The target is a SnoaL-like domain-containing protein from Microbulbifer thermotolerans, possibly just one domain of it. The site combines helix and strand surfaces with loops rich in prolines and aromatic residues, and the binder is an 81-residue minibinder. All structures and binding outcomes here are computed, not measured.

Target sequence: MRITNEGHKAHLRIESLLHQWAEAVRHNETAAIWRNHHPSARIFDALPPFQYPDVQSYRDNWDSWQPPFIEPPLFEFIDLQIHAGDTVACAHCVLHSKGILKGGRELDDRVRAIFGFIHCEGRWLINHQHISLPVRVESVNEGTSDSRTGAL

Starting binder: SLRARLRRKMADYLKREYGRSEEEARRTVEEMASAYKGAIIVRVRDQVYLGFPGSPNIARLESEEEVEAYEALLELIELLN

Computed backbone of the complex, before any changes:
């Protein structure tokens, strides 16, 4: 029975795909970054714009607006989990970036990521990429933000 | 000039934060003006980010001085392009 072997095989291919993607990102190797994205992949970044409807729209920004690291940065998956079915899969993790930008500033940040995958013609392809940061919702230190002015 | 004031803000920040000489700070500002094209500053509540649209990489700016320096840099970039 090959159901277990197929699931294991899919998981390994997706893990390899993601690590290849991360290596390409670390070295800003543009063709390799997009090699395993479906052209119609929908991409949500943590910052504007609201969405990227396809890979080309994301590439236009990615290729032109890369963080100016002085050397290849750290760019790693933390807590990567992959859930593969027969024709669709997803993965989620934290992405950790760390490096020095031109000018000397250190970037050391983590973002939440979800990837969606589809199996097309013998290949797994990224069909969705979602990067997020939590909105900080700390209360105002509020002994003074009372509703004394209660007016709308 | 406005461009000179904008260059001065980032250069002063580099000198204070990283101990650069005047000459090094001025040269670095010019390199940054080329390298940071397309970067943005986004404010979300009380947090300020330097963002690179199309990239999962972001940087949280930690002080008003840092924010002002990067705002000046990005405004300079806009004027030069």
């Amino acid at each position: 029975m090959r159901i277990t072997n197929e699931g294991h095989k899919a998981h390994l291919r997706i893990e390899s795909l993601l690590h290849q993607w991360a290596e390409a990102v670390r070295h800003n190797e543009t063709a390799a970054i997009w090699r395993n994205h479906h052209p119609s992949a929908r991409i949500f970044d943590a910052l504007p714009p609201f969405q990227y409807p396809d890979v080309q729209s994301y590439r236009d920004n990615w290729d032109s607006w890369q963080p100016p690291f002085i050397e290849p940065p750290l760019f790693e998956f933390i807590d990567l989990q992959i859930h593969a079915g027969d024709t669709v899969a997803c993965a989620h993790c934290v992405l950790h970036s760390k490096g020095i930008l031109k000018g000397g500033r250190e970037l050391d940040d983590r973002v939440r990521a979800i990837f969606g995958f589809i199996h097309c013609e013998g290949r797994w392809l990224i069909n969705h990429q979602h990067i997020s940061l939590p909105v900080r919702v700390e209360s105002v230190n509020e002994g003074t933000s009372d509703s004394r002015t209660g007016a709308l | 000039s406005l461009r000179a004031r904008l260059r001065r803000k980032m250069a002063d920040y580099l000198k204070r934060e990283y101990g650069r000489s005047e000459e090094e700070a001025r040269r670095t500002v010019e390199e940054m003006a080329s390298a940071y094209k397309g970067a943005i500053i986004v404010r979300v509540r009380d947090q300020v980010y330097l963002g690179f649209p199309g990239s999962p990489n972001i940087a949280r700016l930690e002080s008003e001085e840092e924010v002002e320096a990067y705002e000046a840099l990005l405004e300079l970039i806009e004027l030069l392009n």

Each step alters the baseline, meaning the best binder so far, and every changed residue is the binder's.

Step 1. The binder with p.Lys37Thr + p.Asn57Tyr + p.Ile58Val + p.Glu62Ala is predicted to underperform the baseline badly. In the baseline, loop residue Asn57 lies against target Pro67 and Phe69 and hydrogen-bonds to Ser97, while strand residue Ile58 meets target Leu47, Val111 and Leu133. The other two positions are peripheral. Tyrosine adds bulk and valine trims hydrophobic surface, but without a reliable pose the cause stays open.

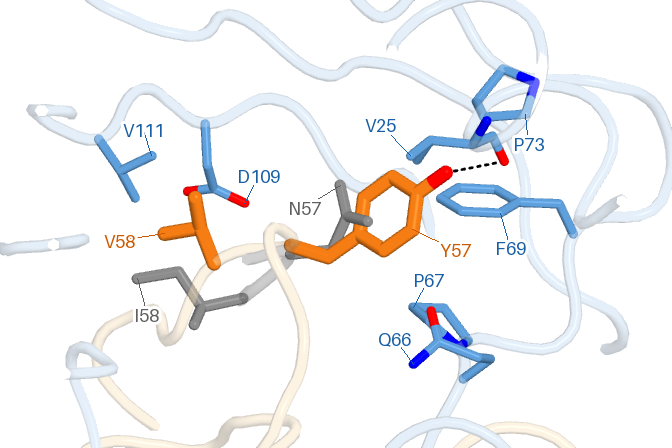
The changes p.Asn57Tyr + p.Ile58Val near target Phe69, Pro73 and Val111, with old side chains gray, new ones orange and target residues blue. The close-ups each come from a single predicted structure, whose polar contacts are dashed; the text goes by what most predictions agree on, which may be fewer bonds.

Step 2. Carrying p.Ala4Glu + p.Asn57Phe, the binder outperforms the baseline in predicted binding. Phe57 gives up the hydrogen bond to target Ser97 but keeps touching it, along with Pro67 and Phe69, and now reaches Val25, Pro73 and Phe75. A nonpolar ring suits this largely greasy pocket. It is the likely source of the gain, since position 4 in the first helix has no steady target contact. Both changes enter the baseline.

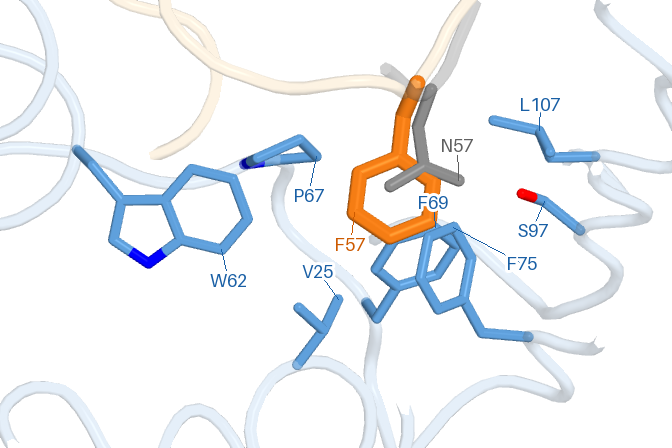
The change p.Asn57Phe among target Val25, Pro67, Phe69, Phe75 and Ser97.

Step 3. For p.Tyr36Phe + p.Glu62Thr, we'd expect binding on par with the baseline's. Loop residue 36 loses its hydrogen bond to the backbone of target Lys102, but stays against Pro68 and Lys102 and adds Leu101, perhaps an even trade. Position 62 only grazes target Arg105 either way. The baseline stands.

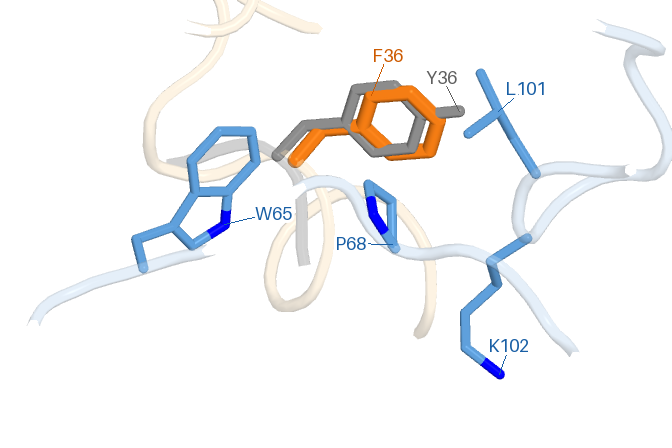
The change p.Tyr36Phe beside target Pro68, Leu101 and Lys102.

Step 4. Introduce p.Ala39Phe + p.Ser55Asn + p.Pro56Phe + p.Ala59Ile and you get a steep decline in predicted binding. In the baseline, Ser55 and Pro56 sit on target Trp62, Pro56 also meets Phe75, Ala59 rests on Leu107 and Ala39 skims Trp65. Every replacement is larger, so crowding is plausible, though the model finds no dependable pose to confirm it.

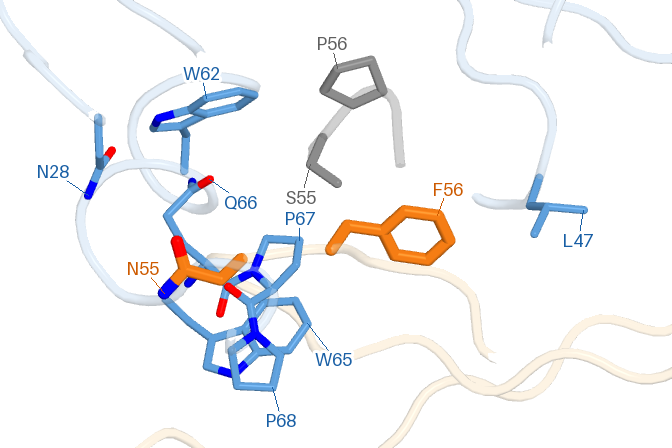
The changes p.Ser55Asn + p.Pro56Phe, laid onto the baseline's pose, near target Trp62, Trp65 and Pro67.

Step 5. It seems that p.Ala39Leu + p.Phe57Tyr is unfavorable to modelled binding. Tyr57 has the same target neighbors as Phe57, so its hydroxyl may be entering a nonpolar pocket without a partner, which would also fit step 1. However, Leu39 loses alanine's light touch on target Trp65, and binder Phe52 slips off Trp65 and Leu101, so the blame can't be settled.

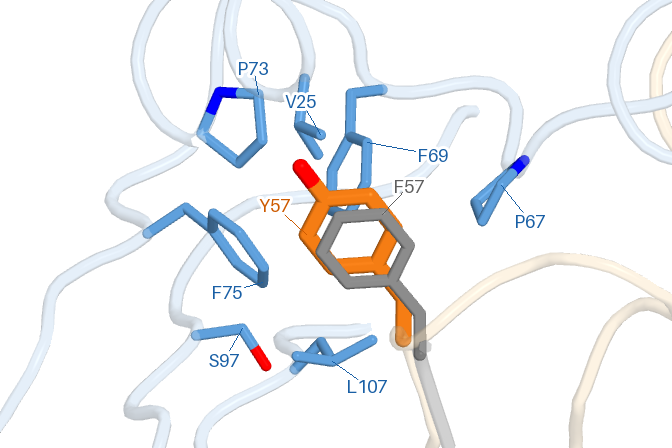
The change p.Phe57Tyr among target Val25, Phe69, Pro73 and Phe75.

Step 6. With p.Arg20Ala + p.Tyr36Phe + p.Phe52Leu + p.Glu62Asp, predicted affinity falls far below the baseline's. Ala20 loses arginine's hydrogen bond to the backbone of target Gly103. Leu52 keeps target Trp65 and Pro67 but misses Pro68 and Leu101, which the broader ring reached. A new salt bridge from Asp62 to target Arg105 doesn't rescue the design. Phe36 looked harmless in step 3, making positions 20 and 52 the likelier causes.

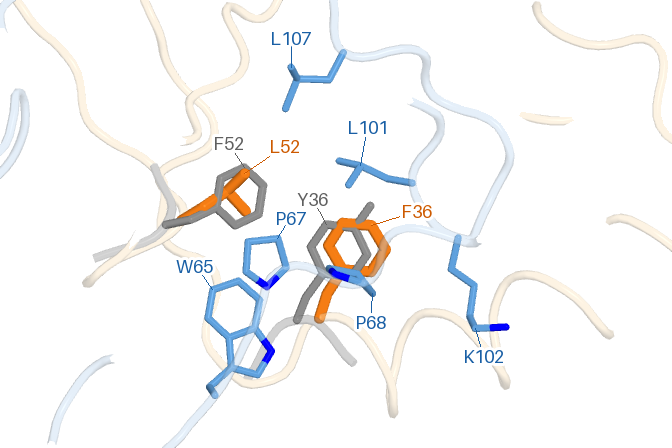
The changes p.Phe52Leu + p.Tyr36Phe near target Trp65, Pro67, Pro68 and Leu101.

Step 7. The binder with p.Arg45Ala + p.Tyr70Leu is predicted to match the baseline. Loop residue 45 largely withdraws from target Val135 and Val137, and helix residue 70 leaves Arg105. These contacts may be dispensable, or a new salt bridge from binder Asp46 to target Arg136 may offset their loss. Neither change is kept.

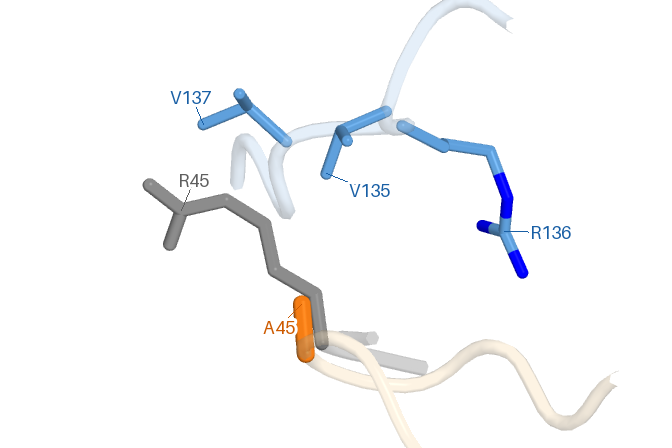
The change p.Arg45Ala beside target Val135, Arg136 and Val137.

Step 8. Carrying p.Lys37Phe + p.Ala59Lys, the binder falls well short of the baseline in predicted binding. Phe37 gains contact with target Trp65. Lys59 keeps target Leu107 and hydrogen-bonds to the Glu106 backbone, but brings positive charge close to Arg105. Next door, binder Arg60 swaps its backbone hydrogen bond from target Arg105 to Asp109. Repulsion and a displaced strand could explain the loss, though lysine isn't tested alone.

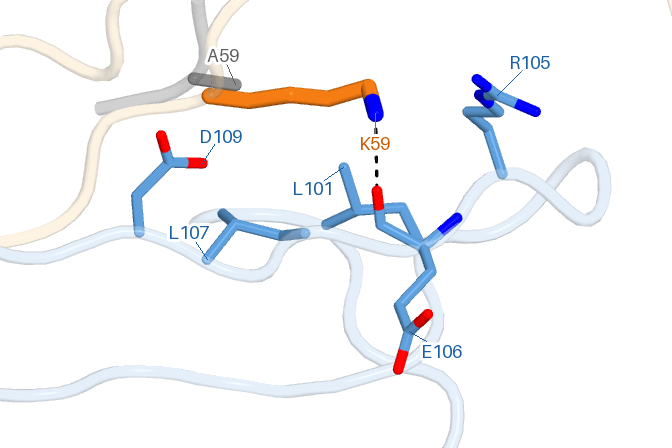
The change p.Ala59Lys near target Arg105, Glu106, Leu107 and Asp109.

Step 9. For p.Tyr36Val + p.Gly54Ala + p.Arg60Tyr + p.Leu61His, we'd expect much weaker binding than the baseline's. No trustworthy pose emerges. In the baseline, the Gly54 backbone hydrogen-bonds to target Asp45 and Tyr52, an approach that may leave no room for a methyl group. The variant also removes the ring lying on target Pro68 and Lys102, and alters positions 60 and 61 beside Arg105, so there are several suspects.

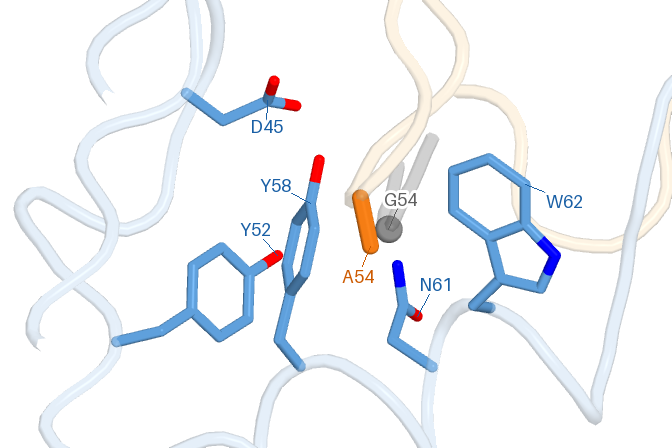
The change p.Gly54Ala near target Asp45, Tyr52 and Tyr58.

Step 10. Introduce p.Lys37Pro + p.Tyr49Phe + p.Glu62Thr + p.Ala69Phe and you get an improvement in predicted binding. Pro37 settles against target Trp65, which lysine only brushed, and may stiffen its loop. Strand residue 49 stays on target Leu133 without its hydroxyl. Thr62 and helix residue Phe69 make no steady target contact. Binder Asp46 pairs with target Arg136, but it did so in steps 3 and 7 without a net gain. The contacts don't single out a cause, and all four changes enter the baseline.

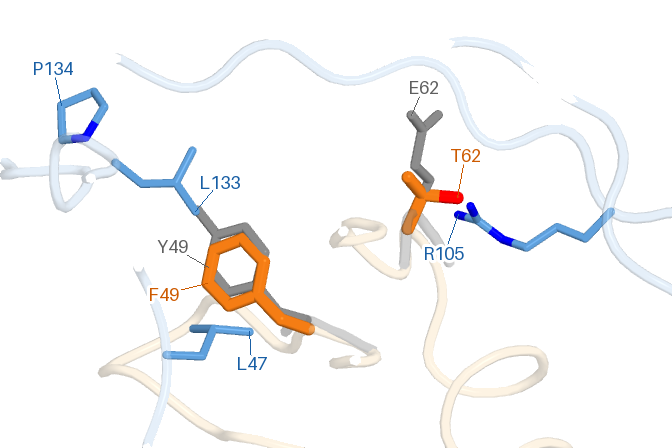
The changes p.Tyr49Phe + p.Glu62Thr with target Leu47, Arg105, Leu133 and Pro134.

Step 11. It seems that p.Tyr18Phe + p.Arg45Met + p.Pro53Leu + p.Gly54Pro is strongly unfavorable to modelled binding. In the baseline, Tyr18 rests on target Gly104, while Arg45 and Pro53 make only glancing contact. Proline at 54 removes the backbone NH and restricts the loop where it bonds to target Asp45 and Tyr52. That is a reasonable suspect, but there is no credible pose to check.

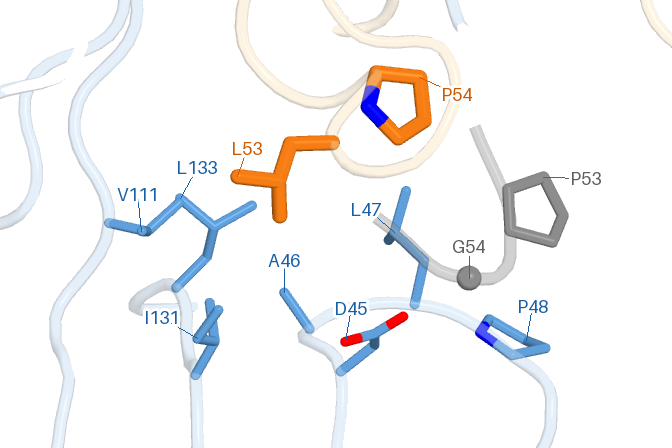
The changes p.Gly54Pro + p.Pro53Leu, laid onto the baseline's pose, near target Asp45, Leu47 and Pro48.

Step 12. With p.Glu31Asp + p.Ile40Thr + p.Arg60Lys + p.Glu66Leu, predicted affinity drops sharply. Leucine can't make the salt bridge from helix residue Glu66 to target Arg105, whereas lysine could in principle keep the backbone bond that Arg60 makes there. Ile40 hardly touches the target, and neither does Glu31, though a polar residue in the first strand might unsettle the fold. The pose is too uncertain to choose between these explanations.

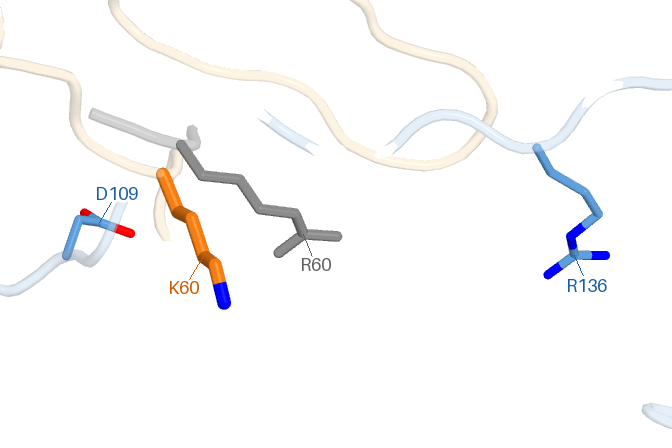
The change p.Arg60Lys near target Asp109 and Arg136.

Step 13. The binder with p.Tyr36Phe + p.Ser55Asn is predicted to underperform the baseline. Phe36 makes the same trade that seemed neutral in step 3, which points toward position 55. Asn55 keeps target Trp62 and adds Pro67, but loses serine's backbone hydrogen bond to Tyr58. The larger side chain may nudge the loop out of place.

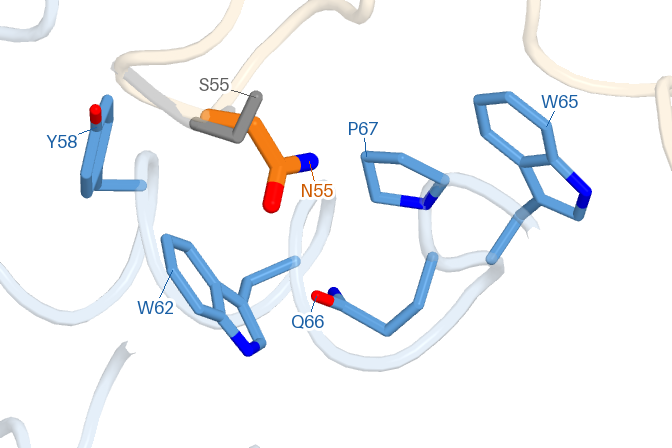
The change p.Ser55Asn near target Tyr58, Trp62 and Pro67.

Step 14. Carrying p.Ala39Asp + p.Asp46Glu + p.Gly54Leu + p.Ala59Lys, the binder trails the baseline widely in predicted binding. There is no convincing pose. Position 54 again gains a side chain near target Asp45 and Tyr52, and Lys59 returns near Arg105. The variant also lengthens the acid paired with target Arg136 and puts charge near Trp65, so no single change can be blamed.

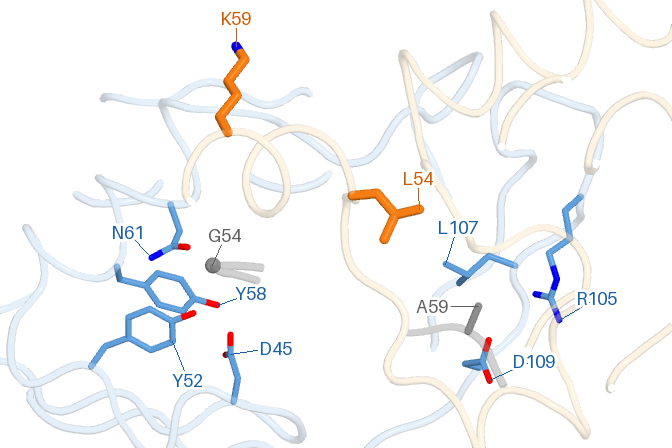
The changes p.Gly54Leu + p.Ala59Lys, laid onto the baseline's pose, near target Asp45, Tyr52, Arg105 and Leu107.

Step 15. For p.Tyr18Asp + p.Arg20Ser + p.Pro53Glu + p.Pro56Ala, we'd expect far weaker binding than the baseline's. The changes remove the side chains meeting target Gly103 and Gly104, plus two loop prolines, including the one on target Trp62 and Phe75. Lost contact and a floppier loop could both contribute, though the model can't place this binder with confidence.

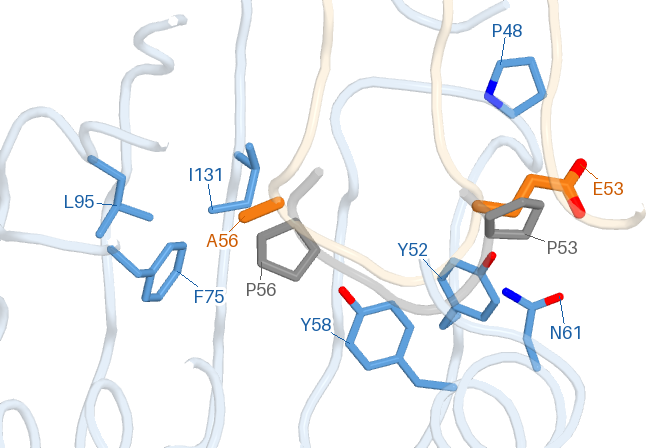
The changes p.Pro56Ala + p.Pro53Glu near target Pro48, Tyr52, Asn61 and Phe75.

Step 16. Introduce p.Phe52Tyr + p.Glu66Lys and you get a large decline in predicted binding. Position 52 gains a hydroxyl where the baseline's ring lies against target Trp65, Pro67 and Leu101. Lys66 replaces the acidic partner of target Arg105 with a like charge. Either could hurt, and no well-defined pose is available to separate them.

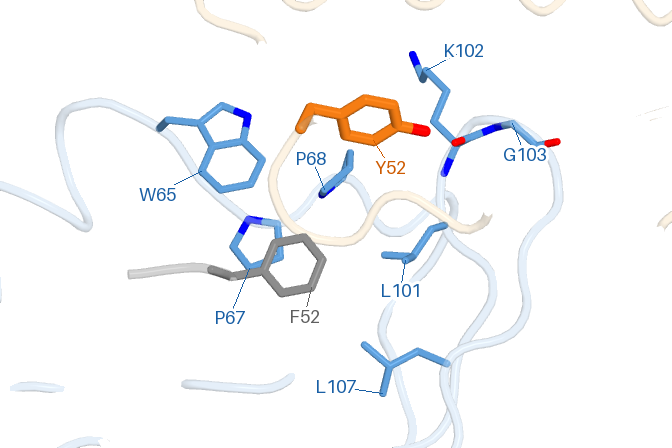
The change p.Phe52Tyr, laid onto the baseline's pose, near target Trp65, Pro67 and Leu101.

The best design is the one from step 10, carrying p.Ala4Glu + p.Lys37Pro + p.Tyr49Phe + p.Asn57Phe + p.Glu62Thr + p.Ala69Phe. It has a confidently modelled interface and is predicted to bind far better than the start.

Final binder: SLRERLRRKMADYLKREYGRSEEEARRTVEEMASAYPGAIIVRVRDQVFLGFPGSPFIARLTSEEEVEFYEALLELIELLN

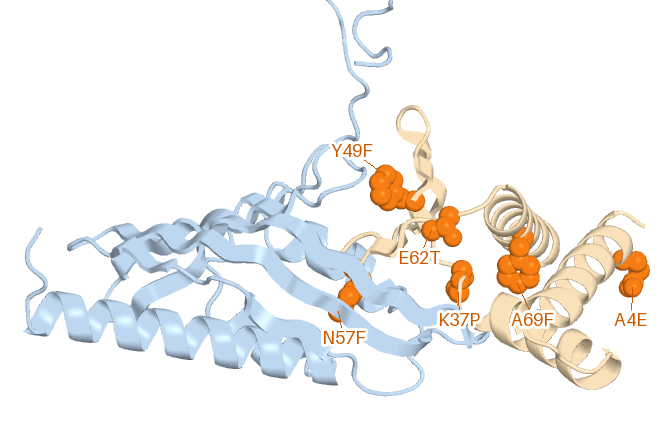
The final complex, with the target pale blue, the binder pale orange and side chains that differ from the start as orange spheres.

The predictions favor an interface built around binder residues 52 to 60, although grouped changes make each preference an inference. The best-supported choice is phenylalanine at 57, in the target pocket lined by Val25, Pro67, Phe69, Pro73 and Phe75. Around it, they favor Phe52 against target Trp65 and Leu101, Gly54 and Ser55 for close backbone hydrogen bonding, Pro56 on target Trp62, a hydrophobic Ile58 on target Leu47 and Leu133, and a small Ala59 against target Leu107.

Farther out, the favored designs keep an aromatic ring at 36, Arg20 bonded to the backbone of target Gly103, and an acid at 66 facing target Arg105. Pro37 and Phe49 belong to the best combination, while positions 45, 62 and 70 look tolerant. The predictions argue against any replacement tried for Gly54, extra bulk at 55 or 59, a hydroxyl on the rings at 52 or 57, and new positive charge beside target Arg105.